User: The target is a DUF6957 domain-containing protein, possibly one domain of it: MTNILRSVVELLGSAGDPAIGFEGSVEAAEAHAILNFAGRQYCLVREWIIVEIEVTNEYRVDLASDGLSPFVLYAADVVLHSTGKRRPGDWVRSTYQTFIIPEHVFQTRNTTYVLVGPGSRKRLPWKQ

The starting nanobody, numbered sequentially along the chain, is: EVQLVESGGGLVQAGGSLRLSCVASGIKYGIIDMAWYRQPPGNERDWVATIFVDFTSYADSVKGRFTVSRDNAKNTLYLQMNSLEPEDTATYYCWDRYRDIWGQGTLVTVSS

In silico complex, binder last:
């Protein structure tokens, strides 16, 4: 908990580009997930950051061969997880984003994250 | 095919040090998001440390004594364990979060 909290605070405290998420009630955000991503787990989150990891071209190609891109999601506030895997008020760090990029959604292989309210985008350099 | 192989475990006296290695075969481009876990005898697997990009984090019970690091040229994750205590006795596992794979583990026994 404390180790992850420091990482989240560091990312939140760093400069990043503001981004607009899903505008509407939590109920509307959940309805959006159900109607557009049926059959997938979903997770509504607030205070989110989309992080691009600046990987090598070779790594990017390897991810792409699996249908993935070098983006991960941090969110400090889980509102709701469809299966209860995460509880309200939990934080999350996702796995890599898929190539499908629906508006106001961060999609991983197993979970569709609905990005509720404002958030940000940030790049992290990767030293090899 | 990606495989993780831990090594460096063994018997050490309390107060001693040990360095564990986790070699990631089949990963061509380095280590980005990996962790160490440990399973004490008769207990569940506990998180020990994480490395994500250039960030590291540690469980409170090991903070200040353990250091996680990587060598991307060798596709190897390390866990440096100092000031070992009998409570650190466990099988230690590395975990690749991206691929959700685990190594087979390496046993560390700390005698009093």
């Amino acid at each position: 908990m404390t180790n992850i909290l420091r990482s989240v605070v560091e990312l939140l405290g760093s400069a990043g580009d503001p981004a607009i998420g899903f505008e509407g009630s939590v109920e509307a955000a959940e309805a959006h997930a159900i109607l557009n991503f049926a059959g997938r787990q979903y997770c509504l989150v607030r205070e989110w950051i989309i992080v691009e990891i600046e990987v090598t071209n070779e790594y990017r190609v390897d991810l792409a061969s699996d249908g993935l891109s070098p983006f991960v999601l941090y969110a400090a506030d889980v509102v709701l997880h469809s299966t209860g895997k995460r509880r309200p008020g939990d934080w999350v760090r996702s796995t890599y984003q898929t190539f499908i990029i629906p508006e106001h959604v961060f999609q991983t292989r197993n979970t569709t994250y609905v990005l509720v309210g404002p958030g940000s985008r940030k790049r992290l350099p990767w030293k090899q | 095919e990606v495989q993780l192989v831990e090594s460096g475990g063994g018997l050490v006296q309390a107060g001693g040090s040990l360095r564990l290695s986790c070699v990631a075969s089949g990963i061509k481009y380095g280590i980005i998001d990996m962790a160490w876990y440990r399973q004490p005898p008769g207990n569940e697997r506990d998180w020990v440390a994480t490395i994500f990009v250039d960030f590291t984090s540690y469980a409170d019970s090991v903070k200040g004594r353990f250091t996680v690091s990587r060598d991307n040229a060798k596709n190897t994750l390390y866990l440096q364990m100092n000031s070992l205590e009998p409570e650190d006795t466990a099988t230690y596992y590395c975990w690749d979060r991206y691929r959700d794979i685990w190594g087979q583990g390496t046993l560390v026994t700390v005698s009093s």

Model: All structures here, and all judgments of whether binding rises, falls or holds, are computed rather than measured.

User: The binder's Ile31, in CDR1, only grazes the target's Trp126. How does predicted binding shift, if at all, with leucine in place of Ile31?

Model: It doesn't shift appreciably, so the starting design remains the parent sequence. Leucine also just brushes Trp126, and swapping similar hydrophobic side chains at so marginal a contact probably matters little.

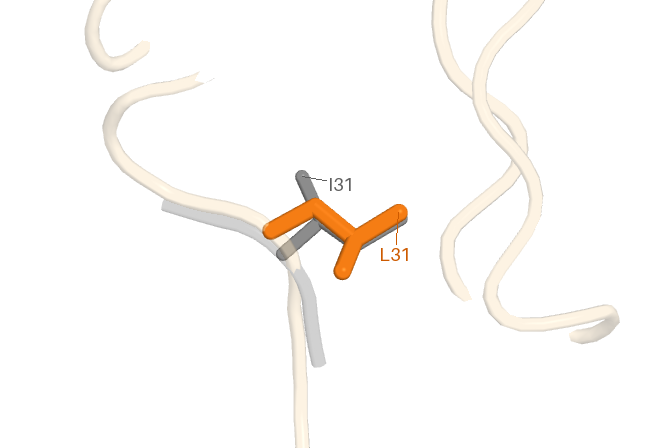
Leucine in place of Ile31, with old side chains gray, new ones orange and target residues blue, though none is close enough to draw here. Here and below, any dashes link polar atoms that lie close in one sampled model; the discussion ignores those that don't recur across predictions.

User: I only have budget for predicted improvements. Do serine in place of Ala59 and glutamate in place of Arg97 qualify? Ala59, in CDR2, has no steady contact. Arg97, in CDR3, packs against the target's Arg93 and hydrogen-bonds to its backbone, despite like charges from Arg86 and Arg93.

Model: They don't; predicted binding goes down, and both are dropped. Glutamate might seem to suit those arginines, but no reliable pose emerges, so neither substitution can be singled out.

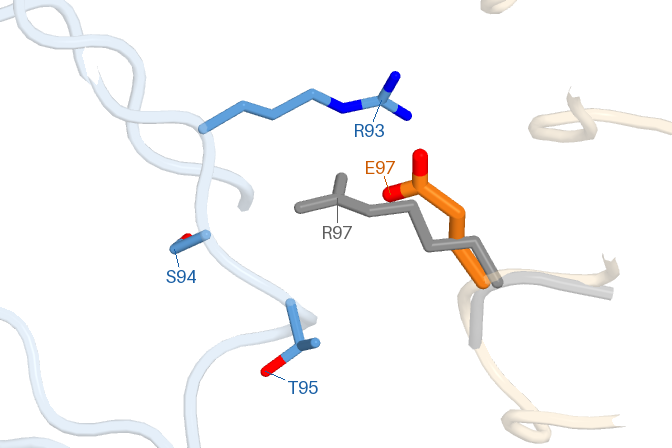
Glutamate in place of Arg97, with target Arg93, Ser94 and Thr95.

User: What would you expect from glycine in place of Asp33 and serine in place of Thr50? Asp33, in CDR1, forms a salt bridge with the target's Arg93, which Thr50, in CDR2, only grazes.

Model: They are predicted to weaken binding greatly, so the parent stays. The complex cannot be modelled with confidence. Glycine cannot form that salt bridge, a plausible cause, though Ser50 may contribute.

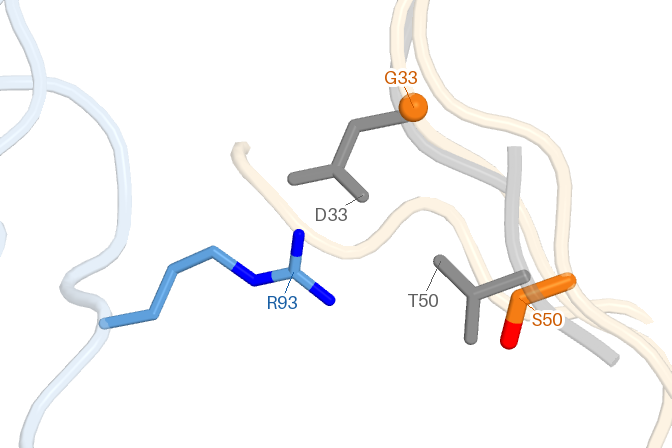
Glycine in place of Asp33 and serine in place of Thr50, with target Arg93.

User: Arg99, in CDR3, forms a salt bridge with Asp62 on a target helix. Does lysine in place of Arg99 undermine the parent's predicted binding?

Model: No, it builds on it in the predictions, and this becomes the parent sequence. Lysine pairs with both Asp62 and Asp66. Its compact charged tip probably fits better between these carboxylates, which lie one helical turn apart.

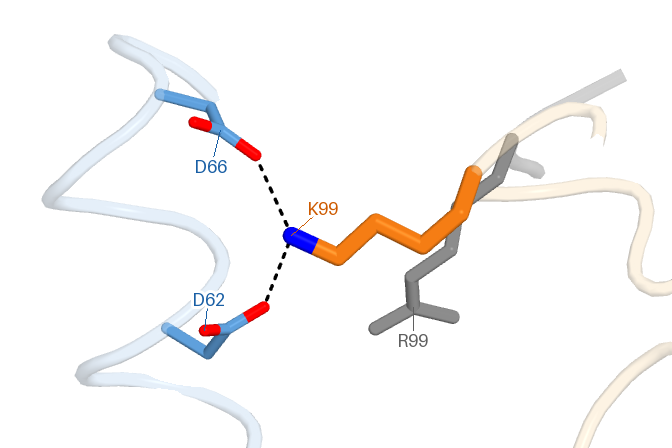
Lysine in place of Arg99, with target Asp62 and Asp66.

User: How does predicted binding shift with histidine in place of Tyr29 and asparagine in place of Lys99? Tyr29, in CDR1, rests against the target's Glu58, Tyr59 and Asp62, while Lys99 holds those two salt bridges.

Model: It shifts downward, so neither is kept. His29 still meets Glu58 and Tyr59 and hydrogen-bonds to Asp62 and, through its backbone, Trp126. Asn99 has no steady contact. The lost charge pairing may be responsible, but this round cannot separate the substitutions.

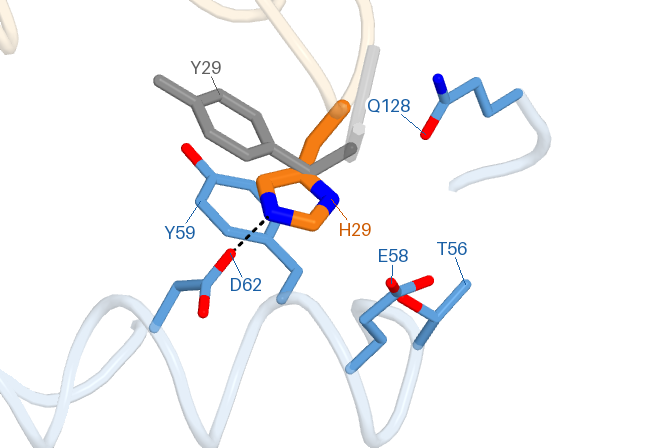
Histidine in place of Tyr29, with target Glu58, Tyr59 and Asp62.

User: Do tyrosine in place of Ile31 and phenylalanine in place of Ile32 qualify as a predicted improvement? Ile31 grazes the target's Trp126, and Ile32 lies against Val55, Tyr59 and Trp126.

Model: They don't; predicted binding is about flat, and the parent stays. Tyr31 finds no steady partner, while Phe32 meets the target's Ile53 and Trp126. The extra bulk seems merely to exchange one set of hydrophobic contacts for another.

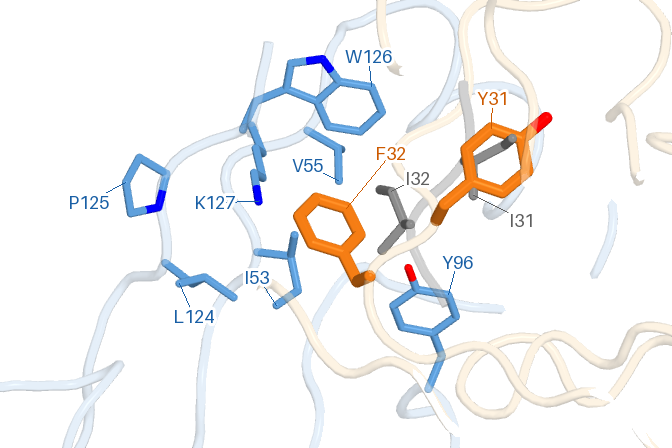
Tyrosine in place of Ile31 and phenylalanine in place of Ile32, with target Ile53, Val55 and Trp126.

User: What would you expect from leucine in place of Ile31 and asparagine in place of Tyr98? Ile31 still grazes the target's Trp126. Tyr98, in CDR3, contacts Tyr59, Leu63, Leu68 and Tyr96, and hydrogen-bonds to Asp62, Leu63 and Asp66.

Model: They are predicted to strengthen binding, and both enter the parent sequence. The pose shifts. Asn98 settles against the target's Thr95 and Tyr96, hydrogen-bonding to the Tyr96 backbone and, through its own backbone, to Arg109. The binder's Ile27 replaces Tyr29 against Glu58, Tyr59 and Asp62.

Leu31 still only brushes Trp126 and changed little alone in the first round, so asparagine is the likelier cause. A small polar side chain may let CDR3 sit better against the target's loop.

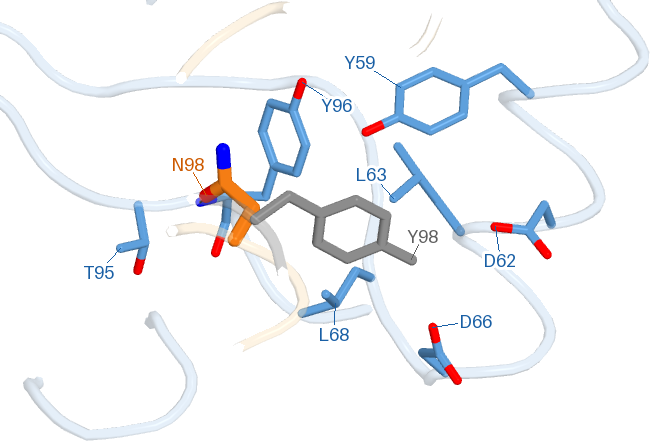
Asparagine in place of Tyr98, with target Tyr59, Asp62, Leu63, Asp66, Thr95 and Tyr96.

User: Asp33 still pairs with the target's Arg93. Does glutamate in place of Asp33 undermine predicted binding?

Model: Yes, the prediction is far worse, and aspartate stays. The salt bridge survives, but the binder's Ile27 leaves the target helix and Tyr29 returns there. One extra methylene may force the binder to sit differently, suggesting that length matters alongside charge.

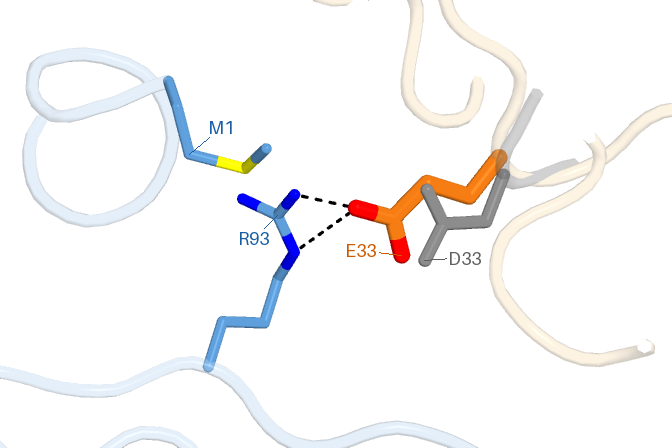
Glutamate in place of Asp33, with target Met1 and Arg93.

User: How does predicted binding shift with valine in place of Ile32 and phenylalanine in place of Asn98? Ile32 now touches the target's Ile53, Tyr59 and Trp126, and Asn98 hydrogen-bonds to Tyr96 and Arg109.

Model: It shifts sharply downward, so both are dropped. Val32 loses Ile53. Phe98 touches the target's Val72, Thr95 and Tyr96 but makes neither hydrogen bond, and the pose moves, taking the binder's Ile27 off the helix. Either substitution could be responsible.

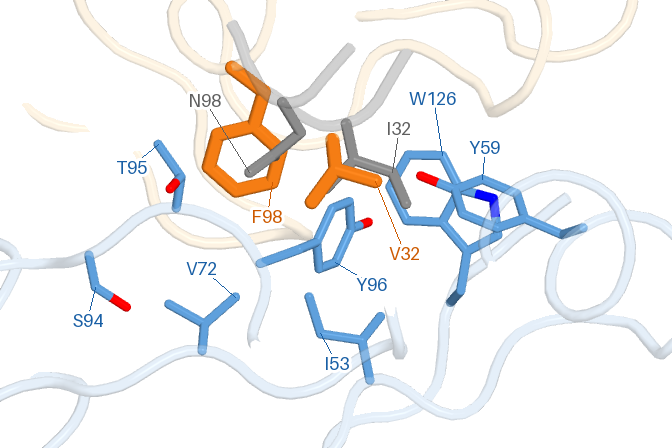
Valine in place of Ile32 and phenylalanine in place of Asn98, with target Ile53, Val72, Thr95 and Tyr96.

User: Tyr29 now touches the target's Gln128 and hydrogen-bonds to Trp126 through its own backbone. Does arginine in place of Tyr29 qualify as a predicted improvement?

Model: It doesn't; predicted binding falls a long way, and tyrosine stays. Arg29 forms salt bridges with the target's Asp62 and Asp66, while the binder's Ile27 loses its helix contacts. The acidic patch, already served by Lys99, probably draws CDR1 out of a better arrangement.

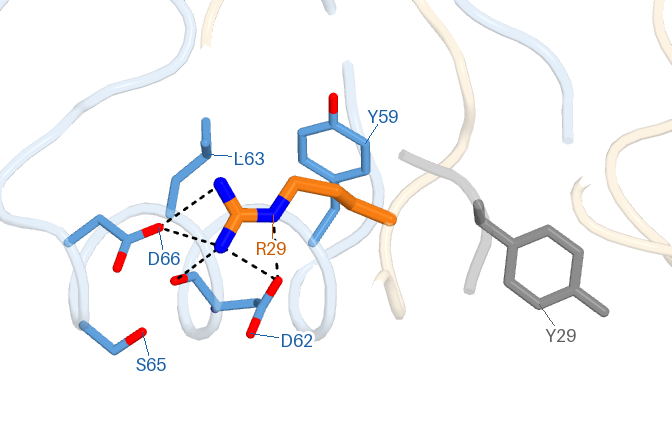
Arginine in place of Tyr29, with the old binder overlaid on the new pose beside target Tyr59, Asp62 and Asp66.

User: What would you expect from phenylalanine in place of Gly30 and tyrosine in place of Arg97? The backbone of Gly30, in CDR1, hydrogen-bonds to the target's Tyr59. Arg97 touches Thr95 and bonds to the Arg93 backbone.

Model: Much weaker binding is predicted, so the parent stays. Tyr97 keeps both contacts without the like charge. Phe30 touches the target's Thr56, Tyr59, Trp126 and Gln128, but the backbone hydrogen bonds from binder positions 29 and 30 disappear. CDR1 may need glycine's flexibility, although Tyr97 cannot be cleared.

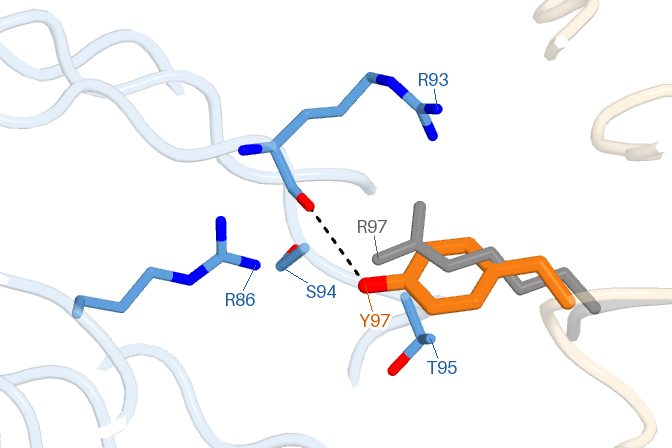
Tyrosine in place of Arg97, with target Arg86, Arg93 and Thr95.

User: Do tyrosine in place of Lys28 and phenylalanine in place of Ser57 undermine predicted binding? Lys28, in CDR1, has no steady contact, and Ser57, in CDR2, brushes the target's Met1.

Model: Yes, the prediction drops steeply, and neither is kept. Tyr28 finds no lasting partner, while Phe57 reaches the target's Ile4 and Val8. The binder's Tyr29 again replaces Ile27 on the helix. Either ring might prompt that rearrangement.

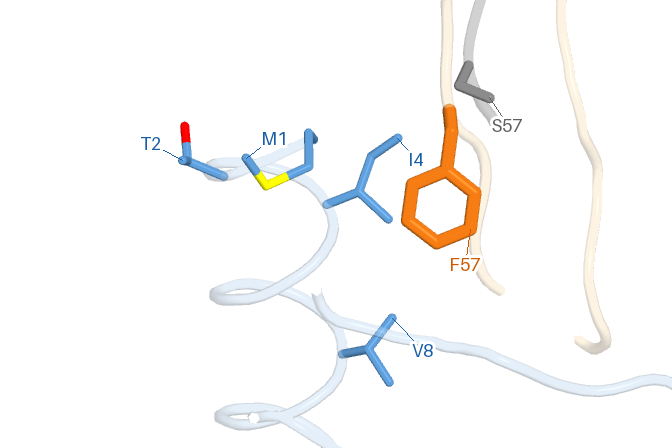
Phenylalanine in place of Ser57, with target Met1, Ile4 and Val8.

User: Lys99 still bridges the target's Asp62 and Asp66. How does predicted binding shift with valine in place of Lys99?

Model: It shifts far downward, so lysine stays. Short, uncharged valine makes no steady contact. The binder's Lys28 picks up Asp66, apparently without compensating. Together with the arginine and asparagine variants, this suggests that position 99 needs both reach and positive charge.

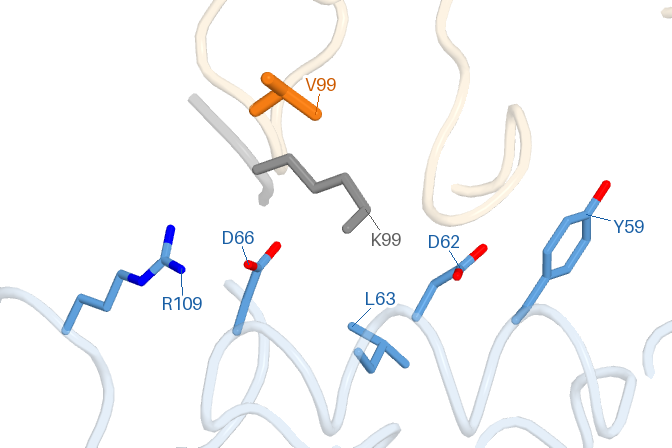
Valine in place of Lys99, with target Asp62 and Asp66.

User: Do methionine in place of Thr56 and phenylalanine in place of Asn98 qualify as a predicted improvement? Thr56, in CDR2, grazes the target's Ile4, while Asn98 sits against Thr95 and Tyr96.

Model: They don't; predicted binding is much lower, and the parent stays. Met56 only skims the target's Leu5 and Ser7. Phe98 again loses the hydrogen bonds as the pose shifts. Two similar setbacks cast suspicion on phenylalanine here, though neither tests it alone.

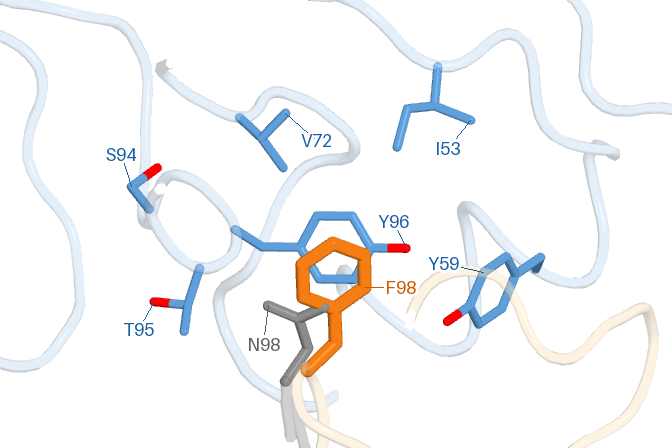
Phenylalanine in place of Asn98, with target Val72, Thr95 and Tyr96.

User: Leu31 makes only glancing contact with the target's Trp126. What would you expect from arginine in place of Leu31?

Model: It is predicted to weaken binding a great deal, so leucine stays. Arg31 just brushes the target's Tyr59, and the binder's Tyr29 loses its backbone bond to Trp126. The contacts don't fully explain so large a drop. Charge may disturb the loop where uncharged residues were tolerated.

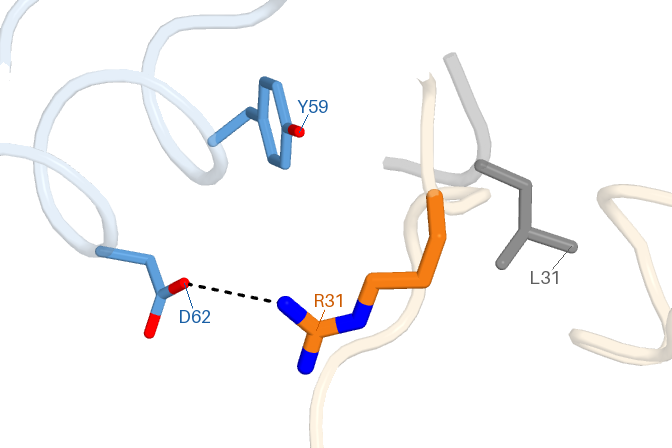
Arginine in place of Leu31, with target Tyr59 and Asp62.

User: Do tyrosine in place of Asp33 and glutamine in place of Ser57 undermine predicted binding? Asp33 pairs with the target's Arg93, and Ser57 brushes Met1.

Model: Yes, severely in the predictions, so both are dropped. No dependable pose emerges. Losing the salt bridge is a plausible cause, consistent with the earlier Asp33 variants, but glutamine's share is unknown.

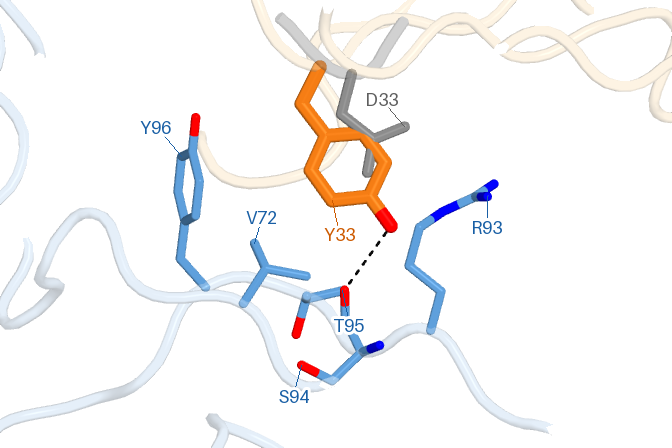
Tyrosine in place of Asp33, with target Val72, Arg93 and Tyr96.

User: How does predicted binding shift with glutamine in place of Phe55 and asparagine in place of Ser57? Phe55, in CDR2, lies against the target's Ile4, Ser7, Val8 and Leu11, while Ser57 brushes Met1.

Model: It shifts upward, and this becomes the parent sequence. Gln55 touches only Val8, and Asn57 has no steady contact. However, the binder's Phe52 gains the target's Val72 and Tyr74, and its Val53 gains Val8. Removing the ring may let these neighbors seat better, though neither substitution is isolated.

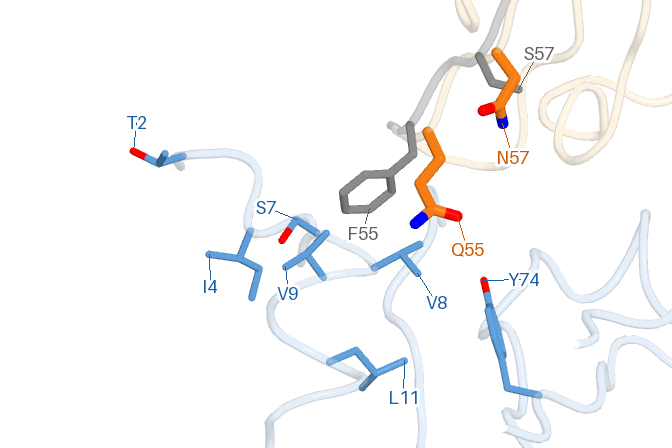
Glutamine in place of Phe55 and asparagine in place of Ser57, with target Ile4, Val8, Leu11 and Tyr74.

User: Which design is best overall?

Model: That latest parent, which carries Leu31, Gln55, Asn57, Asn98 and Lys99. It is predicted to bind far better than the start, with a confidently modelled interface: EVQLVESGGGLVQAGGSLRLSCVASGIKYGLIDMAWYRQPPGNERDWVATIFVDQTNYADSVKGRFTVSRDNAKNTLYLQMNSLEPEDTATYYCWDRNKDIWGQGTLVTVSS

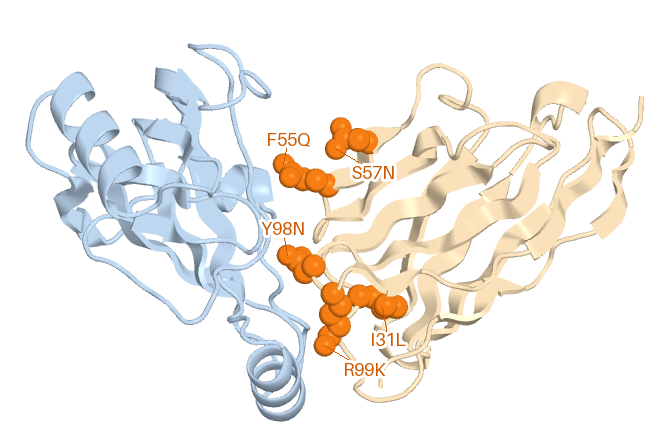
The whole final complex, target pale blue and binder pale orange, with side chains that differ from the start as orange spheres.

User: What does this target want from a binder?

Model: The predictions favor two charged anchors on the binder: a short aspartate at 33 for the target's Arg93, and lysine at 99 for its Asp62 and Asp66. At binder position 98, they favor a small polar asparagine that hydrogen-bonds to the target's Tyr96 backbone.

Hydrophobic side chains carry much of the rest. The binder's Ile27 lies along target Glu58, Tyr59 and Asp62, and its Ile32 meets Ile53, Tyr59 and Trp126. Its Phe52 covers target Val8, Ile53, Val72 and Tyr74, and its Val53 meets Val8, Leu124 and Trp126. The binder's Tyr29 and Gly30 add backbone hydrogen bonds, and polar residues at 55 and 57 are favored as a pair.

The predictions argue against lengthening or removing the binder's Asp33, neutralizing Lys99, placing arginine at 29 or 31 and, less certainly, putting phenylalanine at 30 or 98. Extra contacts bring no predicted gain when they come at the cost of Ile27's place on the target helix.